Researcher: A phenylalanine flanked by arginines stands out on one strand of the site. The target is coenzyme PQQ synthesis protein D from Actinomycetes, with this sequence: MTASAVPDTVPSIRTQARFRRMRGTTMVGVGPAALELSDTAVVILGHVDGRRSVARIGELVAQEFGIDADEATADVLDLVRDLAGSGVLALEAPEGP

The starting design is a 67-residue minibinder: QINGSFFFKKDGEIYAAEEAMKKISKEKFLKALKEFIEEYKDELDEEDLALLRIIKNQYLLIQRELQ

In silico complex, binder last:
């Protein structure tokens, strides 16, 4: 299942997501499932506060990694879609038109 | 005092007492986080701190929604 997200989407971390780190590996659990998160994914998730849009998160990531903002936003979108599909993130619709 | 009982470093693993997130007050949560970081500062790398930031943001969102 692929969750829909756009740059104006506001992601938030679900209450049920359980994060832990063991020997340099970060894992997130939702129910019986567990996912390994890359170090880059951990950094991106650190900016997810339930108020920032994907685009805003991408700007912060771009500054941290010294990369193009459009590239960072695409990376954030991919991660957000994957984690929403896995039940780690909830997606809020952007401000209405 | 719940500072050491909310965040754990055990067997090379770092995690939080997720079941207590809705119960712990903001003041106590932030105190516990600060004390955990100080206690383990020589053992926490940037990715450990990023994990703690994720948990902090999760907590703050939960508390905002309970209000």
């Amino acid at each position: 299942m692929t969750a829909s997200a756009v740059p104006d989407t506001v992601p938030s971390i679900r209450t049920q997501a359980r994060f832990r780190r063991m020997r340099g590996t970060t894992m997130v659990g939702v129910g019986p499932a567990a996912l390994e998160l890359s170090d880059t994914a951990v950094v991106i998730l650190g900016h997810v506060d339930g108020r920032r849009s994907v685009a805003r998160i991408g700007e912060l990531v771009a500054q941290e990694f010294g990369i193009d903002a459009d590239e960072a936003t695409a990376d954030v979108l991919d991660l957000v879609r994957d984690l929403a599909g896995s039940g780690v993130l909830a997606l809020e619709a952007p401000e209405g038109p | 005092q719940i500072n050491g009982s909310f965040f754990f470093k055990k067997d090379g693993e770092i995690y939080a007492a997720e079941e207590a997130m809705k119960k712990i007050s903001k003041e106590k949560f932030l105190k516990a986080l600060k004390e955990f970081i100080e206690e383990y500062k020589d053992e926490l790398d940037e990715e450990d701190l990023a994990l703690l930031r994720i948990i902090k943001n999760q907590y703050l969102l939960i508390q905002r929604e309970l209000q």

How do they meet?

Modeller: Every structure and outcome here is a prediction, with no binding measurements behind it. That phenylalanine is the target's F19. The binder's second strand pairs with the target's backbone around R21, while its third helix lies across F19, the helix carrying V42 to G46, and the following loop. Each trial makes a substitution in the best binder so far, called the reference.

Researcher: In the binder's third helix, A50 only grazes the target's V42. Is A50I predicted to weaken or strengthen the association?

Modeller: It strengthens the predicted association greatly, and is carried forward. I50 packs against the target's V42, probably covering nonpolar surface that alanine is too short to reach. Nearby contacts shift, with the binder's R53 replacing its N57 as hydrogen-bond partner to the backbone of the target's G46.

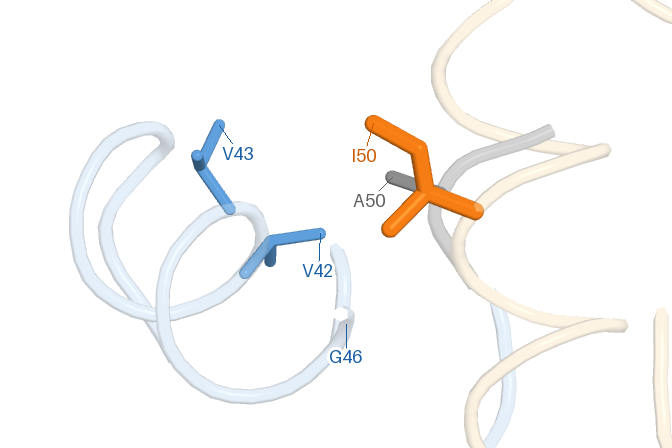
A50I beside the target's V42, V43 and G46, with the old side chain gray, the new one orange and target residues blue. Throughout, dashed lines are the polar contacts of just the one model drawn; the discussion ignores those that don't recur across predictions.

Researcher: Earlier in that helix, E47 now hardly meets the target's R21. Where does E47G stand against the reference?

Modeller: Ahead in predicted binding, so it is kept. Glycine makes no more contact with R21. The binder's E13 gains packing on the target's R20, while its G12 loses a backbone hydrogen bond to the target's R23. These changes do not clearly explain the gain. In the starting design E47 lies near the target's D39, so removing charge repulsion may contribute.

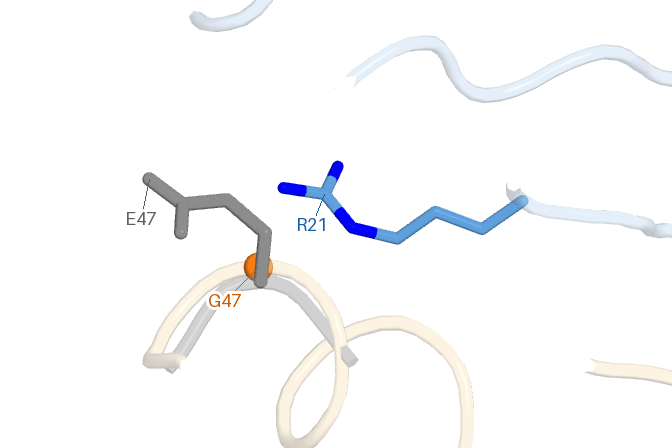
E47G with the target's R21.

Researcher: The binder's R53, also in that helix, rests on the target's G46 and hydrogen-bonds to its backbone. Does R53K reduce the hold?

Modeller: No, the predicted hold is essentially unaffected, and arginine stays. Lysine still rests on G46 but lacks the hydrogen bond, which suggests that bond is dispensable.

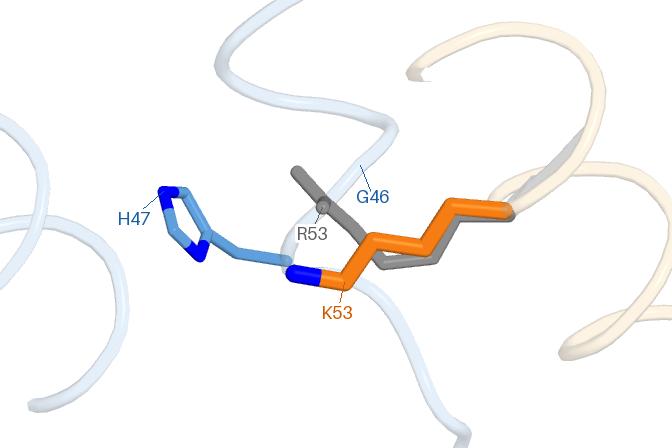
R53K with the target's G46 and H47.

Researcher: One helical turn along, N57 hydrogen-bonds to the backbone of the target's V48 and lies against its D49. Does N57T weaken or strengthen the association?

Modeller: It weakens it sharply in the prediction. Threonine still touches D49, but the hydrogen bond is gone. Its shorter, branched side chain probably cannot reach the loop backbone as the asparagine amide does.

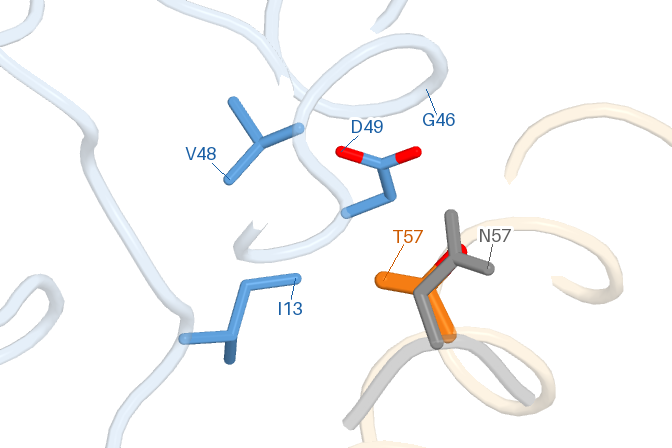
N57T with the target's I13, G46, V48 and D49.

Researcher: N57V replaces that same amide at the target's V48 and D49 with a nonpolar group. Where does it stand?

Modeller: Far behind the reference in predicted binding. No reliable bound arrangement emerges, so I cannot describe its contacts. Valine's side chain cannot hydrogen-bond and, like threonine, branches close to the backbone, which helices tend to disfavor. Either feature could matter.

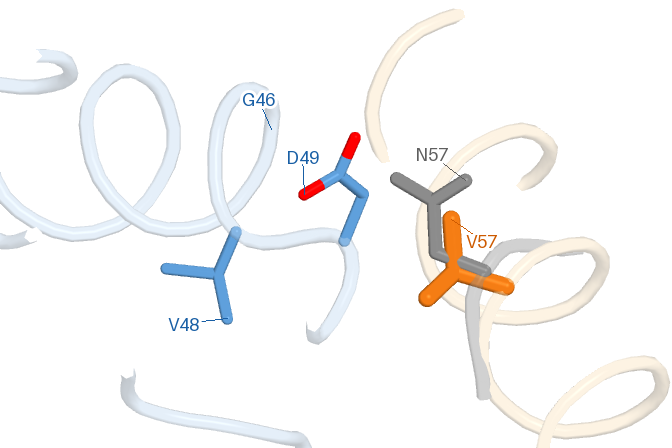
N57V with the target's G46, V48 and D49.

Researcher: Near the end of the binder's third helix, E65 has no lasting contact with the target. Does reversing its charge with E65K reduce the hold?

Modeller: No, the computed hold is about the same, and glutamate stays. Lysine finds no stable partner either, so this position seems to lie outside the working interface.

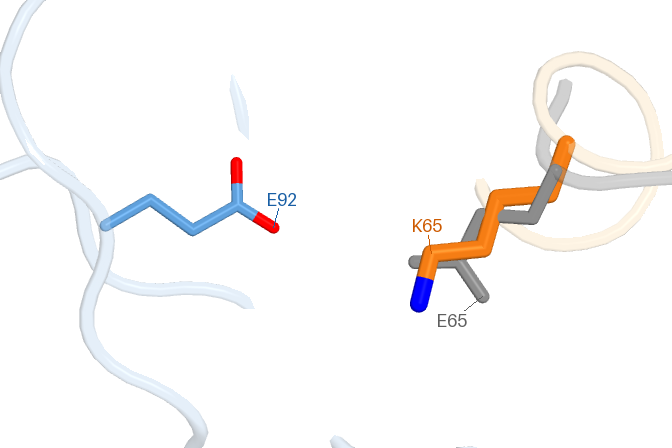
E65K with the target's E92.

Researcher: The binder's I50 now sits against the target's V42 and V43. Does I50H weaken or strengthen the association?

Modeller: The predicted association weakens. Histidine touches both valines, and the binder even regains the backbone bond from its G12 to the target's R23, so the contacts do not explain the loss. The rigid, polar ring may fit these valines less well than isoleucine.

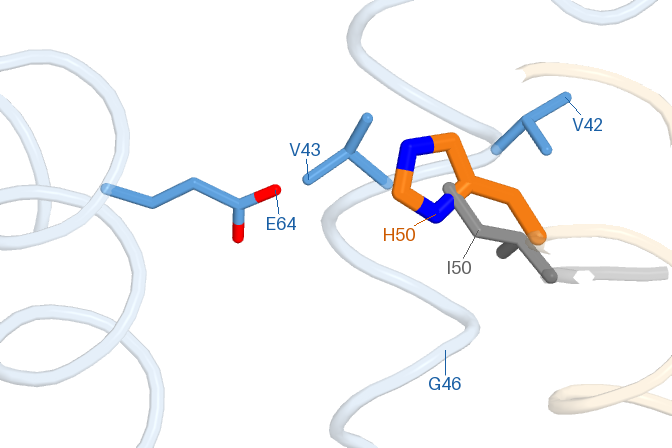
I50H with the target's V42, V43, G46 and E64.

Researcher: On the binder's second strand, Y15 lies against the target's R20. Where does Y15I stand?

Modeller: Behind the reference, as modelled. Isoleucine still meets R20, but the binder's L51 loses contact with that arginine, while its I54 picks up the target's G46. An aromatic ring can lie flat against arginine and attract its positive charge, which may be what isoleucine lacks.

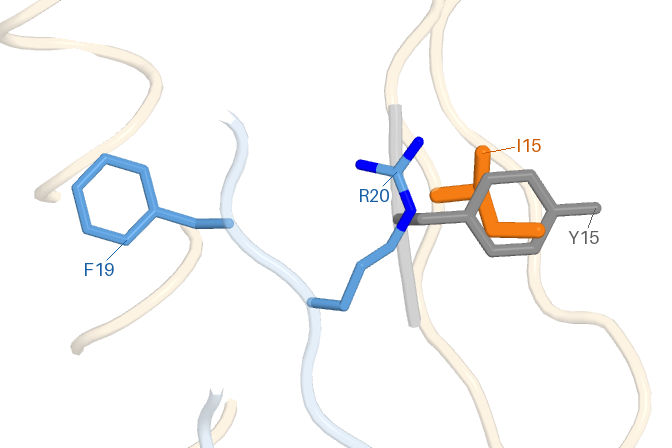
Y15I with the target's F19 and R20.

Researcher: Does I50Q, replacing the binder's isoleucine on the target's V42 and V43, reduce the hold?

Modeller: Yes, the predicted hold is reduced. Glutamine keeps V42 but loses V43, and contacts elsewhere shift as they do with histidine. Both side chains extend farther than isoleucine and end in polar groups, a combination that may suit this small nonpolar patch poorly.

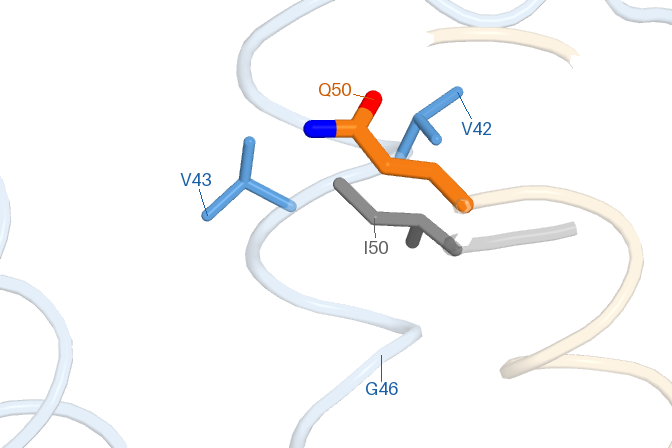
I50Q with the target's V42, V43 and G46.

Researcher: In the middle of the binder's third helix, I54 nestles among the target's I13, F19 and L45. Does I54Y weaken or strengthen the association?

Modeller: It is predicted to weaken it severely, and the binder has no dependable placement on the target. There are no new contacts to interpret, but tyrosine is probably too bulky for this hydrophobic hollow, and its hydroxyl may be hard to bury.

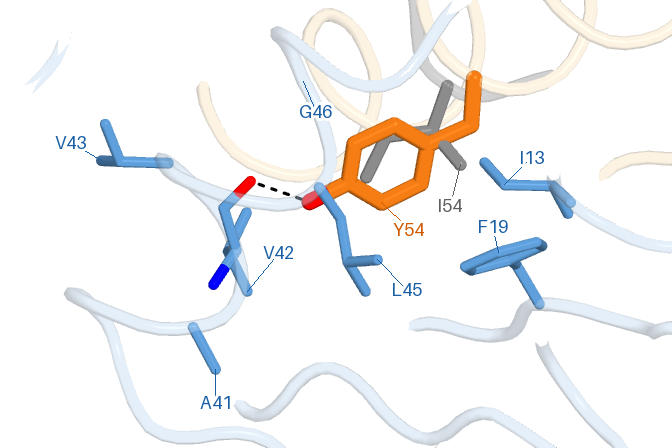
I54Y with the target's I13, F19, A41, V42, V43, L45 and G46.

Researcher: Farther along that helix, L61 touches the target's S12. Where does L61I stand?

Modeller: Ahead of the reference in predicted binding, and it is carried forward with A50I+E47G. Isoleucine keeps S12 and also meets the target's I13, D49 and G50, though the binder's R53 stops packing on the target's G46. Leucine and isoleucine are the same size, so shape is the likely cause: the earlier branch seems to fit between the target's strand and loop.

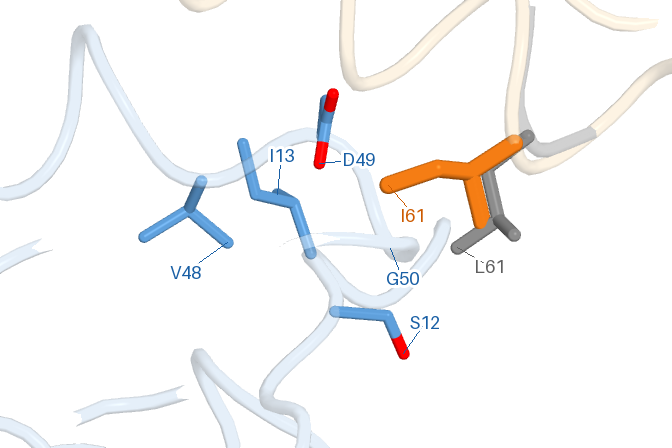
L61I with the target's S12, I13, V48, D49 and G50.

Researcher: Near the start of the binder's third helix, D48 forms a salt bridge with the target's R21. Does D48W reduce the hold?

Modeller: Yes, the computed hold is reduced. Tryptophan lies against R21 but cannot pair with its charge. The backbone hydrogen bond between the binder's I14 and R21 also disappears, as does packing of the binder's E13 on the target's M22. The large ring probably disturbs the strand pairing as well as costing the salt bridge.

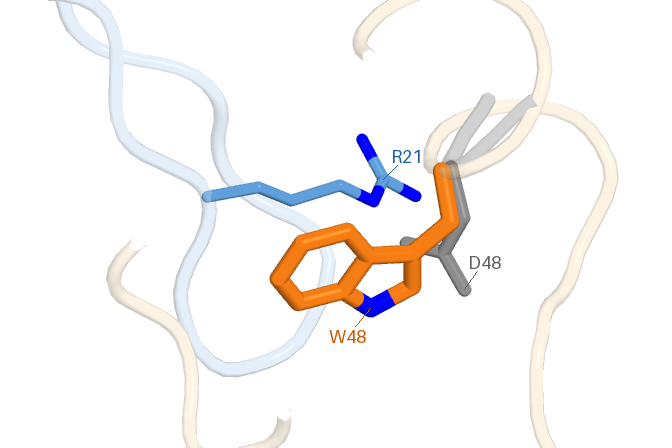
D48W with the target's R21.

Researcher: One turn on, the binder's L51 covers the target's F19, R20 and R21. Does L51F weaken or strengthen the association?

Modeller: It does neither in the prediction, so leucine stays. Phenylalanine keeps those contacts and reaches the target's T26, while the binder's I55 meets F19. There seems to be room for a larger hydrophobic group, but extra contact need not bring an advantage.

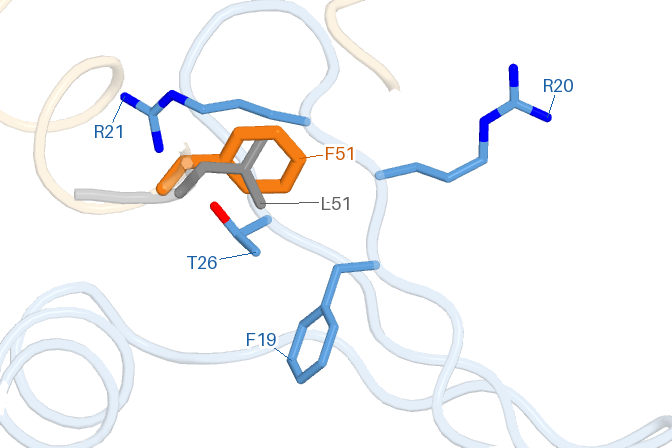
L51F with the target's F19, R20, R21 and T26.

Researcher: The binder's R53 still hydrogen-bonds to the backbone of the target's G46. Where does R53N stand?

Modeller: Level with the reference in modelled binding, and it is not kept. Asparagine makes the same bond without a positive charge, so the charge appears unnecessary. Elsewhere, the binder's E18 gains a salt bridge to the target's R20, and its I50 slips off the target's V43.

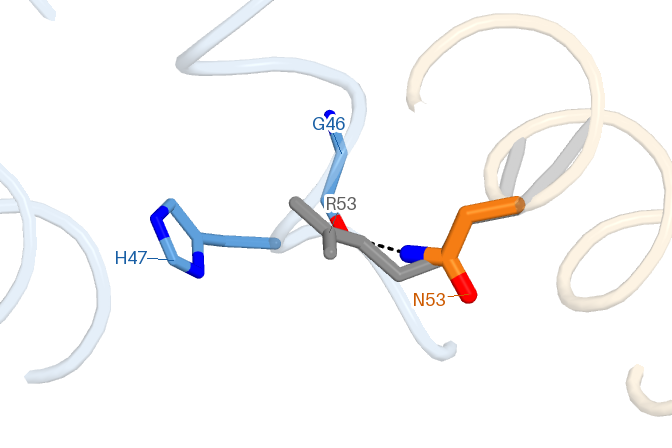
R53N with the target's G46 and H47.

Researcher: R53M puts a nonpolar side chain in place of that hydrogen-bond donor at the target's G46. Does it reduce the hold?

Modeller: No, the expected hold is much the same, and arginine remains. Methionine simply lies against G46. Together with lysine and asparagine, it suggests that this position needs neither the charge nor the bond.

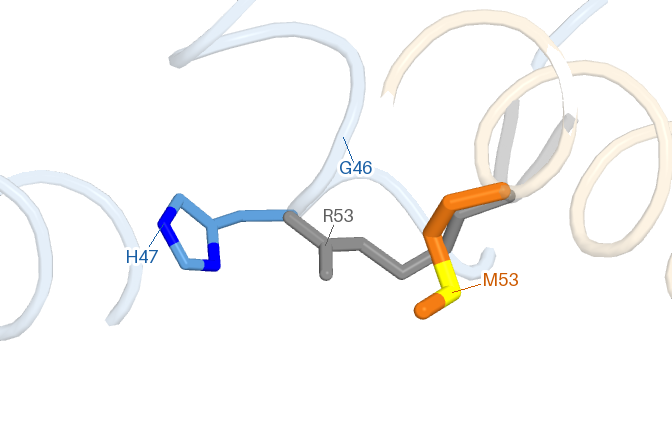
R53M with the target's G46 and H47.

Researcher: Does I50N, again replacing the binder's isoleucine on the target's V42 and V43, weaken or strengthen the association?

Modeller: Neither, by prediction, and isoleucine stays. Asparagine touches only V42, while the binder's I54 gains contact with that valine and its R53 with the target's G46. Polarity alone therefore cannot explain the histidine and glutamine results. Asparagine's more compact shape may fit better, although the contacts do not settle this and the reference now includes L61I.

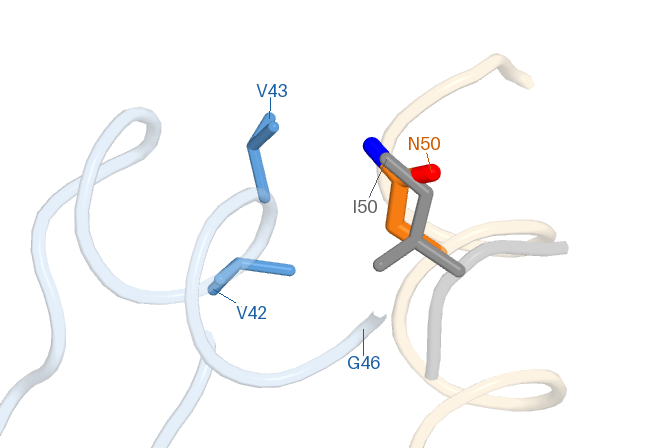
I50N with the target's V42, V43 and G46.

Researcher: L51E puts an acid where the binder's leucine covers the target's F19, R20 and R21. Where does it stand?

Modeller: Far behind the reference in predicted binding. Glutamate touches both arginines and hydrogen-bonds to the backbone of R21, but it forms no salt bridge and loses F19. Despite the positive charges nearby, this spot seems to need nonpolar cover, which leucine and phenylalanine both supply.

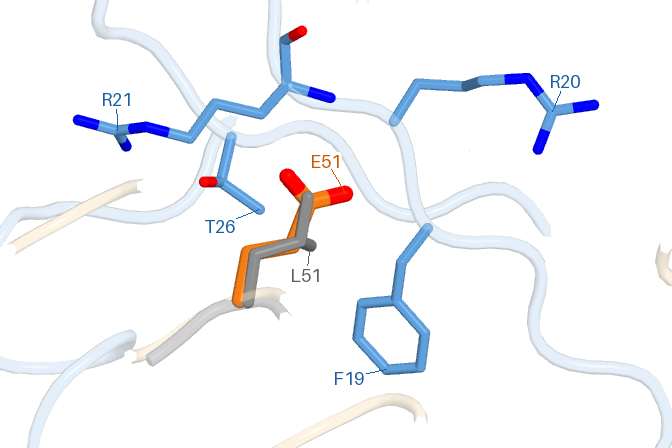
L51E with the target's F19, R20, R21 and T26.

Researcher: Which design is best overall?

Modeller: The one carrying A50I+E47G+L61I, predicted to bind far better than the start, with a confidently modelled interface. Its sequence is: QINGSFFFKKDGEIYAAEEAMKKISKEKFLKALKEFIEEYKDELDEGDLILLRIIKNQYLIIQRELQ

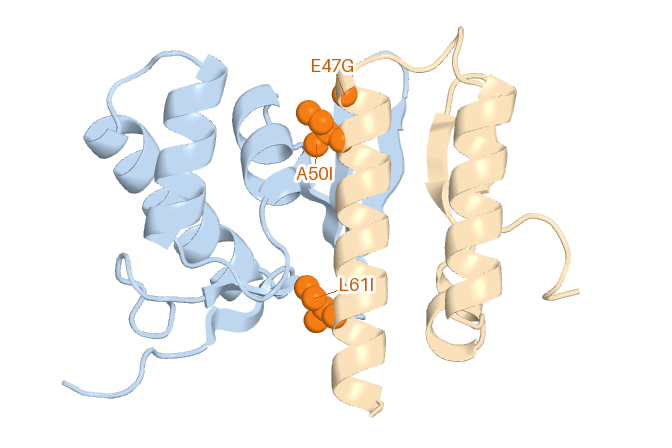
The final complex, with the target pale blue, the binder pale orange and side chains that differ from the start as orange spheres.

Researcher: What does this target want from a binder?

Modeller: The predictions favor a hydrophobic helix face around the target's F19: leucine or phenylalanine at binder position 51, and isoleucine at 54. Isoleucine also suits position 50, on the target's V42 and V43, where asparagine is tolerated, and position 61, between the target's strand and loop.

Around that core, they favor the binder's N57 bonding to the target's loop backbone, its D48 pairing with the target's R21, and its aromatic Y15 on the target's R20, with the strand pairing intact. The binder's Q58 also bonds to the backbone of the target's R14, T15 and A17, though no trial tests it. Glycine is preferred to glutamate at binder position 47, while 53 and 65 accept the changes tried.

In the binder, the predictions argue against an acid at 51, tyrosine at 54, threonine or valine at 57, tryptophan at 48, isoleucine at 15, and alanine, histidine or glutamine at 50.